The binder covers a patch of short helices, strands and loops on type II secretion system protein N from Yersinia, a surface that mixes greasy side chains with charged ones. Our binder is an antibody Fv. Every structure and binding verdict here comes from computation, not experiment.

Target: MNSIGEIDNAPLYHGDLKLVGVLKHTDESKSIAIIDTGMEQKTYFIGDVIENINIFLVKIFIDKITISDGTTYYSLILLE

Starting design: VH: QVQLVQSGAEVKKPGSSVKVSCKASGGSLDNLRISWVRQAPGQGLEWMGGIRFEGGATNYAQKFQGRVTITADESTSTAYMELSSLRSEDTAVYYCARLPYLEGDYGFVMDVWGQGTLVTVSS VL: AIRMTQSPSSVSASVGDRVTITCRASQGIRYHLAWYQQKPGRAPKLLISTASILQSGVPSRFSGGGSGRGFTLTISSLQLEDFATYYCQQYVSVMYTFGQGTKVEIK

In silico complex, binder last:
């Protein structure tokens, strides 16, 4: 699986972060994800570091996001 | 077509702080991201940190966490890097660079660089 | 942090020579590697992104290759304006790191 397929098909994230909203934009750099970090819900753009836990946002899809710790990719699926 | 113009050279004493500016102009400045990279005399490039202008989101290299503060003024398209508690080993040229998002790559690269700002720290 | 190691540290070469510079990452970075050229007294210039994609305006004598942990920059026929220092840089994460540089000098 090439690197793009690895990002697109990342295994599920099993930690405390929850994806609660997505706003997809035609310019991907303007797309946003709303992530519940356990303390509050915050807005994130691609490339943002999520609340000092050494995880950053890699890609935003319509129904999920891909995050990374710099070594491994994980998927967060949008909650209902 | 985007250009980055930095503030002029500075001479500083140990223990003081320096604040370098980086003004972006020309081209499209939407979704501007700026990183700061320094280079000590005869040495390689060292990433210090960066900022996304909208919302002011920052990230810093671990080595500089606590000494570097990066800010931006979106209305003037200007980023600032402030390095505190200066030491002689902080003598370097400080560069700013913009980081466009590469959609096919899902990453950010430094495609346009400022001219550099020499900061000399001496007693 | 991801360490990037370049070899050689310097190379002496003549105009027309083929020069190959190697960059190795301390862990897999997939294809997320950029190459920069820096001439004395000048800011770095982006040459290559995505390990192998030439930036607009970069001469075709430059090429990049590799993935994972091992990468190369090749100048197929060195020109006078190519004498410079070259840096690799990973962007697999937003905690960017550079190689220490490879100086290409006139023999």
């Amino acid at each position: 699986m090439n690197s793009i397929g690895e990002i697109d098909n990342a295994p599920l994230y099993h930690g405390d972060l929850k994806l609660v909203g997505v706003l997809k934009h035609t310019d991907e750099s303007k797309s946003i994800a709303i992530i519940d970090t356990g303390m509050e819900q915050k807005t994130y753009f691609i490339g943002d570091v999520i609340e000092n836990i050494n995880i950053f946002l890699v890609k935003i899809f319509i129904d999920k996001i891909t995050i990374s710790d710099g070594t491994t990719y994980y998927s967060l699926i949008l909650l209902e | 077509q985007v250009q980055l113009v930095q503030s002029g050279a500075e001479v500083k004493k140990p223990g003081s702080s320096v604040k370098v500016s980086c003004k972006a102009s020309g081209g499209s400045l939407d979704n501007l991201r700026i990183s700061w990279v320094r280079q000590a005399p005869g040495q390689g490039l060292e990433w210090m940190g960066g900022i996304r202008f909208e919302g002011g989101a920052t990230n810093y290299a671990q080595k500089f966490q606590g000494r570097v503060t990066i800010t931006a003024d979106e209305s003037t398209s200007t980023a600032y890097m402030e390095l505190s508690s200066l030491r002689s080993e902080d003598t370097a040229v400080y560069y700013c660079a913009r980081l466009p998002y590469l959609e096919g790559d899902y990453g950010f690269v430094m495609d346009v660089w400022g001219q550099g700002t020499l900061v000399t720290v001496s007693s | 942090a991801i360490r990037m190691t370049q070899s050689p540290s310097s190379v002496s070469a003549s105009v027309g020579d083929r020069v190959t510079i190697t960059c190795r990452a301390s862990q897999g970075i997939r294809y997320h590697l950029a190459w920069y050229q820096q001439k004395p007294g000048r800011a770095p210039k982006l040459l290559i992104s995505t390990a192998s994609i030439l930036q607009s305006g970069v001469p075709s004598r430059f090429s990049g290759g590799g993935s994972g942990r091992g990468f190369t920059l090749t100048i197929s026929s060195l020109q006078l304006e190519d004498f410079a220092t070259y840096y690799c840089q990973q962007y697999v994460s937003v905690m960017y790191t550079f190689g220490q540089g490879t100086k290409v000098e006139i023999k």

H: and L: mark the antibody's heavy and light chains, numbered sequentially along each, and unprefixed residues belong to the target. Each candidate is made from, and compared with, the best design so far, called the template.

Problem: What does H:Arg52Leu/L:His32Tyr do to the starting design?

Solution: The pair is predicted to be very harmful, and no reliable complex emerges. In CDR-H2, H:Arg52 lies against Phe45 and forms a salt bridge with Asp48, while L:His32 in CDR-L1 only grazes Tyr73. Leucine cannot pair with an acid, a plausible cause, though either change could contribute.

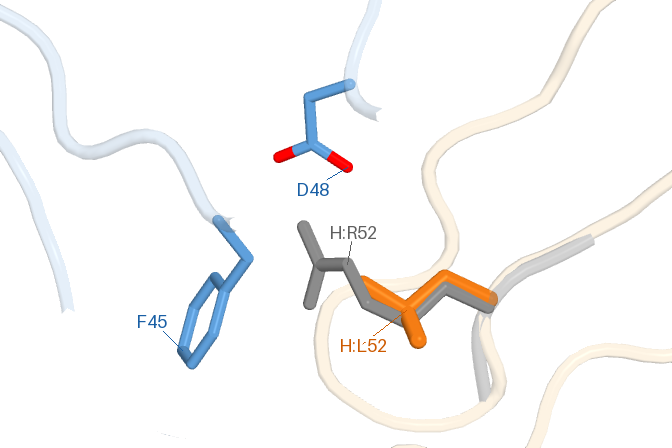
H:Arg52Leu near Phe45 and Asp48, overlaid on the template's pose, with the old side chain gray, the new one orange and target residues blue. Dashes in these pictures mark polar contacts in a single prediction; the discussion ignores those that don't recur across predictions.

Problem: How does H:Tyr101Phe fare in CDR-H3?

Solution: It is predicted to be helpful and enters the template. Without its hydroxyl, the ring keeps Ile46 and trades Glu28 for Ser29. H:Tyr106 now touches and hydrogen-bonds to Glu28, while giving up Ile7, and H:Glu103 loses its Glu28 contact. A hydrogen-bond donor probably suits that acid better than another acid does.

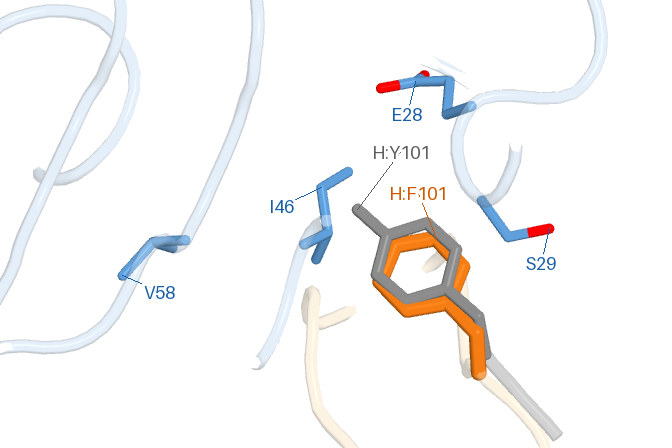
H:Tyr101Phe with Glu28, Ser29, Ile46 and Val58.

Problem: What follows from L:Arg30Lys in CDR-L1?

Solution: This change is predicted to be strongly harmful. Lysine keeps the Glu6 salt bridge and the Tyr73 contact, but loses arginine's contact with Ser3 and its hydrogen bond to the Thr71 backbone. Charge alone seems insufficient: arginine's broad guanidinium group can serve several partners at once.

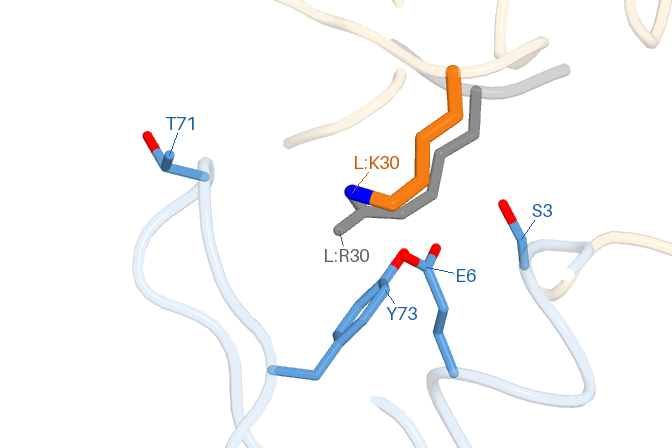
L:Arg30Lys with Ser3, Glu6, Thr71 and Tyr73.

Problem: And L:Arg30Glu/L:Val94Arg?

Solution: Together they are predicted to be very harmful, leaving the binding position uncertain. Glutamate replaces Glu6's salt-bridge partner with a like charge. In CDR-L3, a long, charged arginine replaces the valine that rests on Gly47 and Phe56. Both look like poor matches, and their effects cannot be separated.

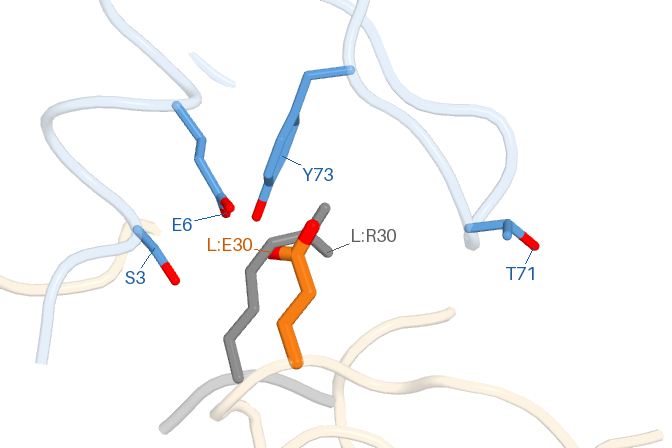
L:Arg30Glu with Ser3, Glu6, Thr71 and Tyr73.

Problem: What comes of H:Asp105Val/L:Arg30Asn?

Solution: The prediction is again strongly harmful, with no dependable placement of the antibody. H:Asp105 in CDR-H3 only brushes Ile4 and Ile7. Asparagine at L:30 is neutral and probably too short to span Glu6 and Thr71. That fits the lysine result, although the valine may share the blame.

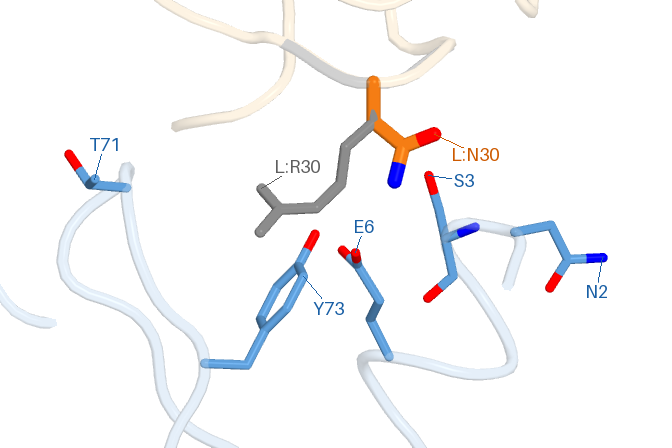
L:Arg30Asn, overlaid on the template's pose, with Asn2, Ser3, Glu6, Thr71 and Tyr73.

Problem: Where does H:Arg52Tyr/L:Gln27Ser lead?

Solution: This candidate is predicted to be very harmful and yields no trustworthy complex. Tyrosine could in principle stack with Phe45, but it has no charge for Asp48. Serine also shortens L:Gln27, the CDR-L1 residue that hydrogen-bonds to Thr71 and the Gly70 backbone.

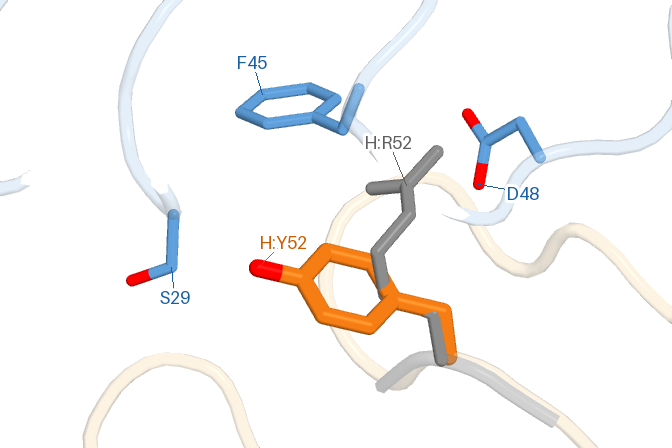
H:Arg52Tyr, overlaid on the template's pose, with Ser29, Phe45 and Asp48.

Problem: What is the effect of H:Arg33Ala/L:Tyr31Val?

Solution: The pair is predicted to be severely harmful, and the docking becomes uncertain. H:Arg33 in CDR-H1 hydrogen-bonds to the Ile46 backbone, touches Gly47 and forms a salt bridge with Asp48. Alanine offers none of that polar chemistry. L:Tyr31 in CDR-L1 merely skims Ser3, so the arginine is the likelier cause, though it is not tested alone.

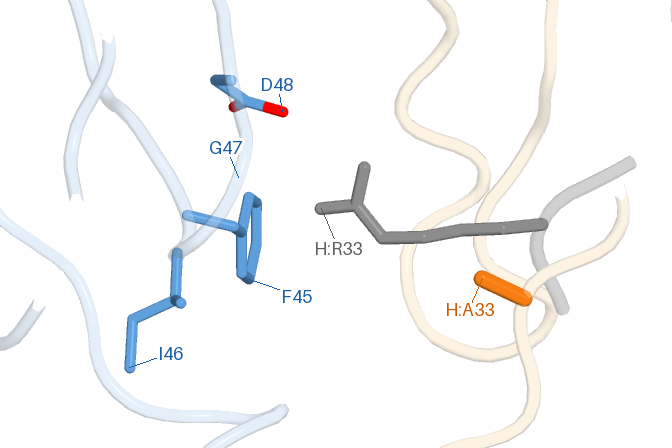
H:Arg33Ala with Phe45, Ile46, Gly47 and Asp48.

Problem: What about H:Arg52Ser by itself?

Solution: It is predicted to be very harmful, with no convincing bound arrangement. This time the effect belongs to one position. Small, neutral serine presumably can neither cover Phe45 nor replace the salt bridge to Asp48.

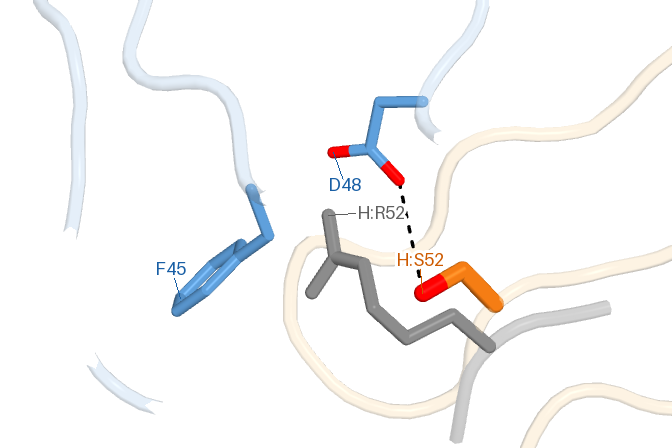
H:Arg52Ser with Phe45 and Asp48.

Problem: How does the interface respond to H:Phe108Met in CDR-H3?

Solution: The change is predicted to be strongly harmful, and the complex can no longer be modelled reliably. H:Phe108 lies over Ile46 and Gly47. Methionine is hydrophobic too, but a rigid, flat ring may fit better against the backbone that glycine leaves exposed.

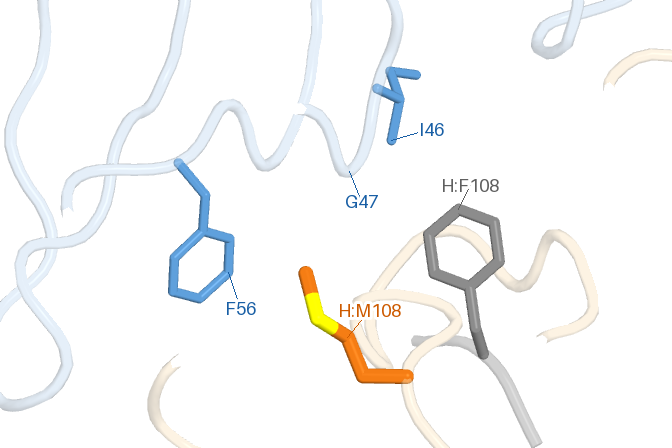
H:Phe108Met with Ile46, Gly47 and Phe56.

Problem: What happens with L:Gln27Thr?

Solution: It is predicted to be harmless, bringing no clear gain, so the template keeps glutamine. Threonine loses the hydrogen bonds to Gly70 and Thr71 and only just reaches the latter. Those bonds appear dispensable, which points toward H:Arg52Tyr as the main trouble in the earlier pair.

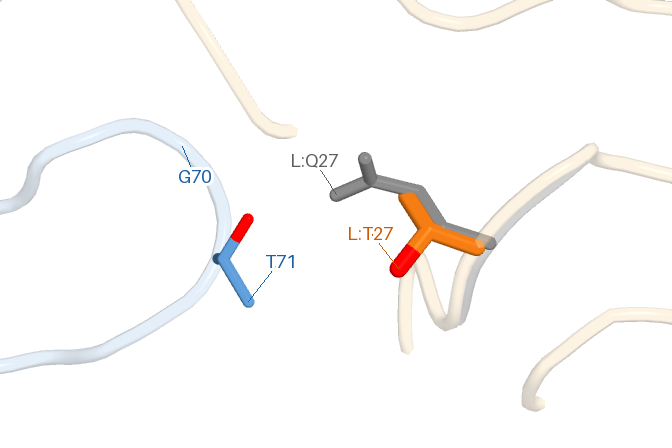
L:Gln27Thr with Gly70 and Thr71.

Problem: How does H:Arg52Gly/H:Phe101Leu compare?

Solution: It is predicted to be very harmful, without a credible binding mode. Glycine removes the side chain that serves Phe45 and Asp48, and leucine replaces the ring beside Ser29 and Ile46. Losing H:Arg52 could explain everything, so we learn little about leucine.

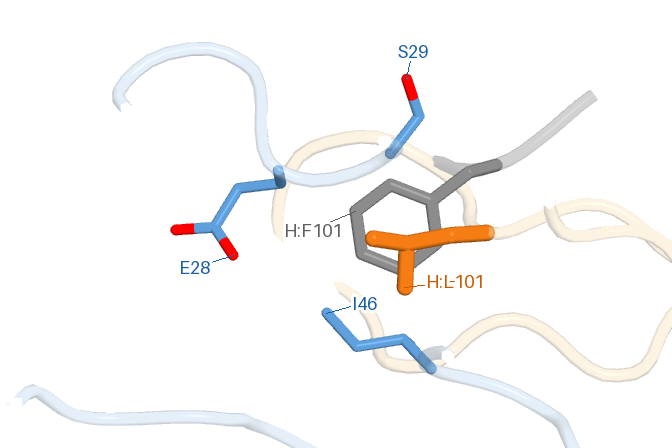
H:Phe101Leu with Glu28, Ser29 and Ile46.

Problem: What does H:Glu103Ile do in CDR-H3?

Solution: This one is predicted to be harmful. The glutamate sits near the like-charged Asp27, whereas isoleucine makes no lasting target contact, and H:Tyr106 regains Ile7. Removing a repulsion might be expected to help, so the contacts do not explain the result.

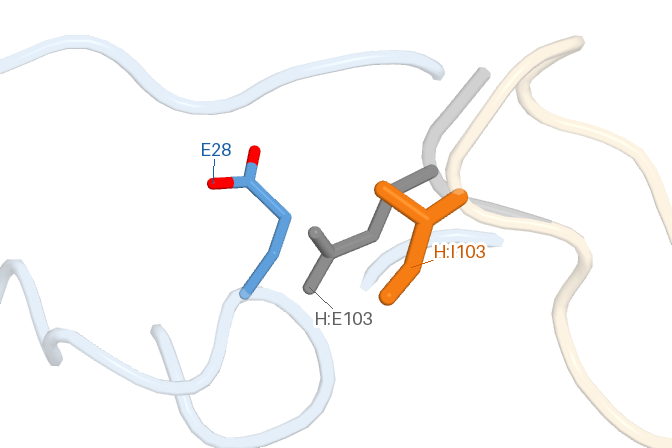
H:Glu103Ile with Glu28.

Problem: What do we get from L:Val92Phe/L:Ser93Thr in CDR-L3?

Solution: The pair is predicted to be helpful, and both changes join the template. Valine hardly reaches Phe56 and Gly70, but phenylalanine settles against Thr71 and Tyr73. Threonine keeps serine's Phe56 contact and adds Gly70. L:Gln27 loses its Thr71 hydrogen bond, and L:Arg30 stops nestling against Glu6 and Tyr73, though its salt bridge survives. The larger side chains probably fill the space better, but neither earns the credit alone.

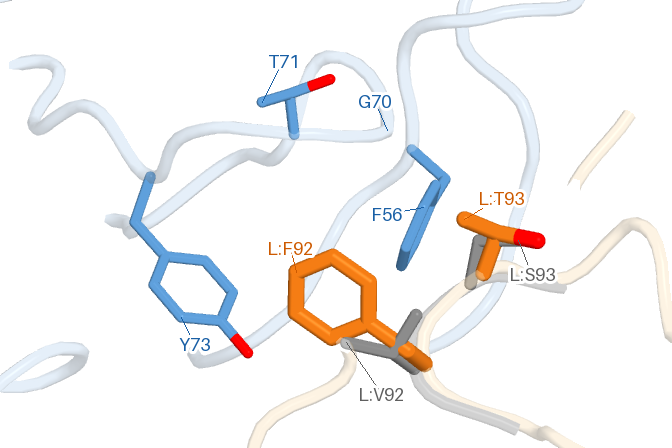
L:Val92Phe/L:Ser93Thr with Phe56, Gly70, Thr71 and Tyr73.

Problem: How does L:Phe92Thr/L:Val94Met turn out?

Solution: It is predicted to be harmful. Threonine gives up Thr71 and Tyr73 and only grazes Phe56 and Gly70, while methionine keeps valine's contacts with Gly47 and Phe56. L:Arg30 moves back against Glu6 and Tyr73, and H:Arg33 gains Gly47, evidently without making up the difference. The missing ring is the likelier cause, though methionine may contribute.

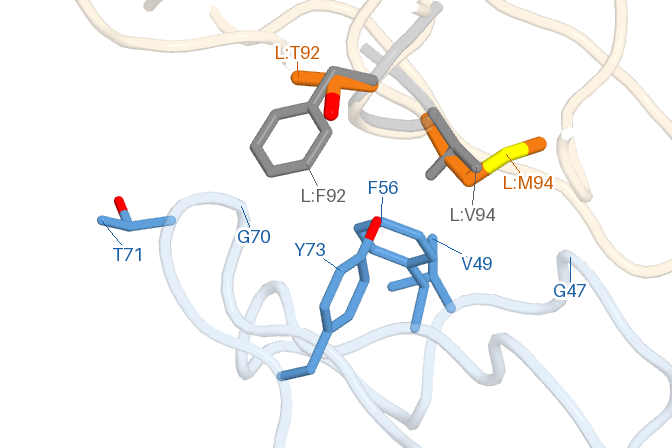
L:Phe92Thr/L:Val94Met with Gly47, Val49, Phe56, Gly70, Thr71 and Tyr73.

Problem: What results from H:Ile34Val/L:Met95Phe?

Solution: These changes are predicted to be helpful and are both kept. In CDR-L3, methionine only brushes Ile53, whereas phenylalanine rests on Val49. H:34 in CDR-H1 has no consistent target contact either way. H:Arg33 gains Gly47, while the salt bridge from H:Asp30 to Lys30 and the hydrogen bond from H:Asn31 to Ser29 disappear. The new hydrophobic contact may account for the gain, but an indirect effect of the valine remains possible.

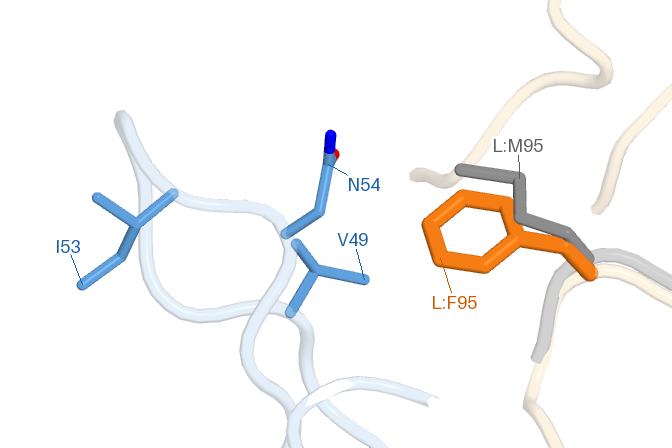
L:Met95Phe with Val49, Ile53 and Asn54.

The best design overall carries H:Ile34Val/H:Tyr101Phe/L:Val92Phe/L:Ser93Thr/L:Met95Phe. It is predicted to bind far better than the start, with a confidently modelled interface.

Final design: VH: QVQLVQSGAEVKKPGSSVKVSCKASGGSLDNLRVSWVRQAPGQGLEWMGGIRFEGGATNYAQKFQGRVTITADESTSTAYMELSSLRSEDTAVYYCARLPFLEGDYGFVMDVWGQGTLVTVSS VL: AIRMTQSPSSVSASVGDRVTITCRASQGIRYHLAWYQQKPGRAPKLLISTASILQSGVPSRFSGGGSGRGFTLTISSLQLEDFATYYCQQYFTVFYTFGQGTKVEIK

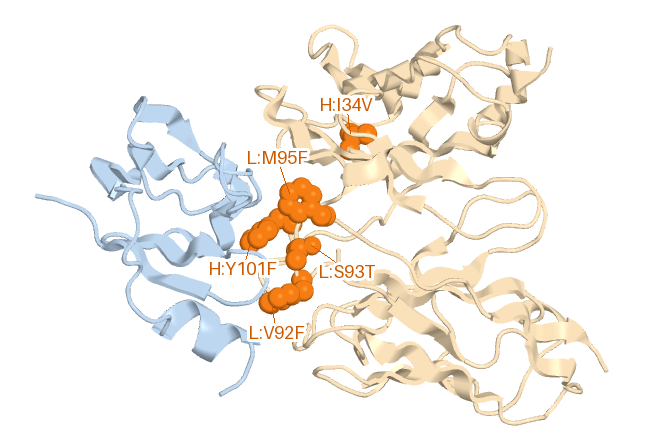
The final complex, with the target pale blue, the binder pale orange and side chains that differ from the start as orange spheres.

So what does this target want? The predictions favor arginine at H:52 and probably H:33, both paired with Asp48, and at L:30, where it links Glu6 to the Thr71 backbone. They favor phenylalanine at H:101 and H:108 around Ile46, and the best design keeps H:Tyr106 hydrogen-bonded to Glu28 and Lys59. In CDR-L3, they favor a hydrophobic face: rings at L:92 and L:95 meet Tyr73 and Val49, with compact threonine and valine between them on Phe56.

The predictions argue against replacing those arginines, even with lysine at L:30, or exchanging the H:108 ring for methionine. They also disfavor isoleucine at H:103, despite the acids near the existing glutamate. The hydrogen bonds from L:Gln27 look more negotiable.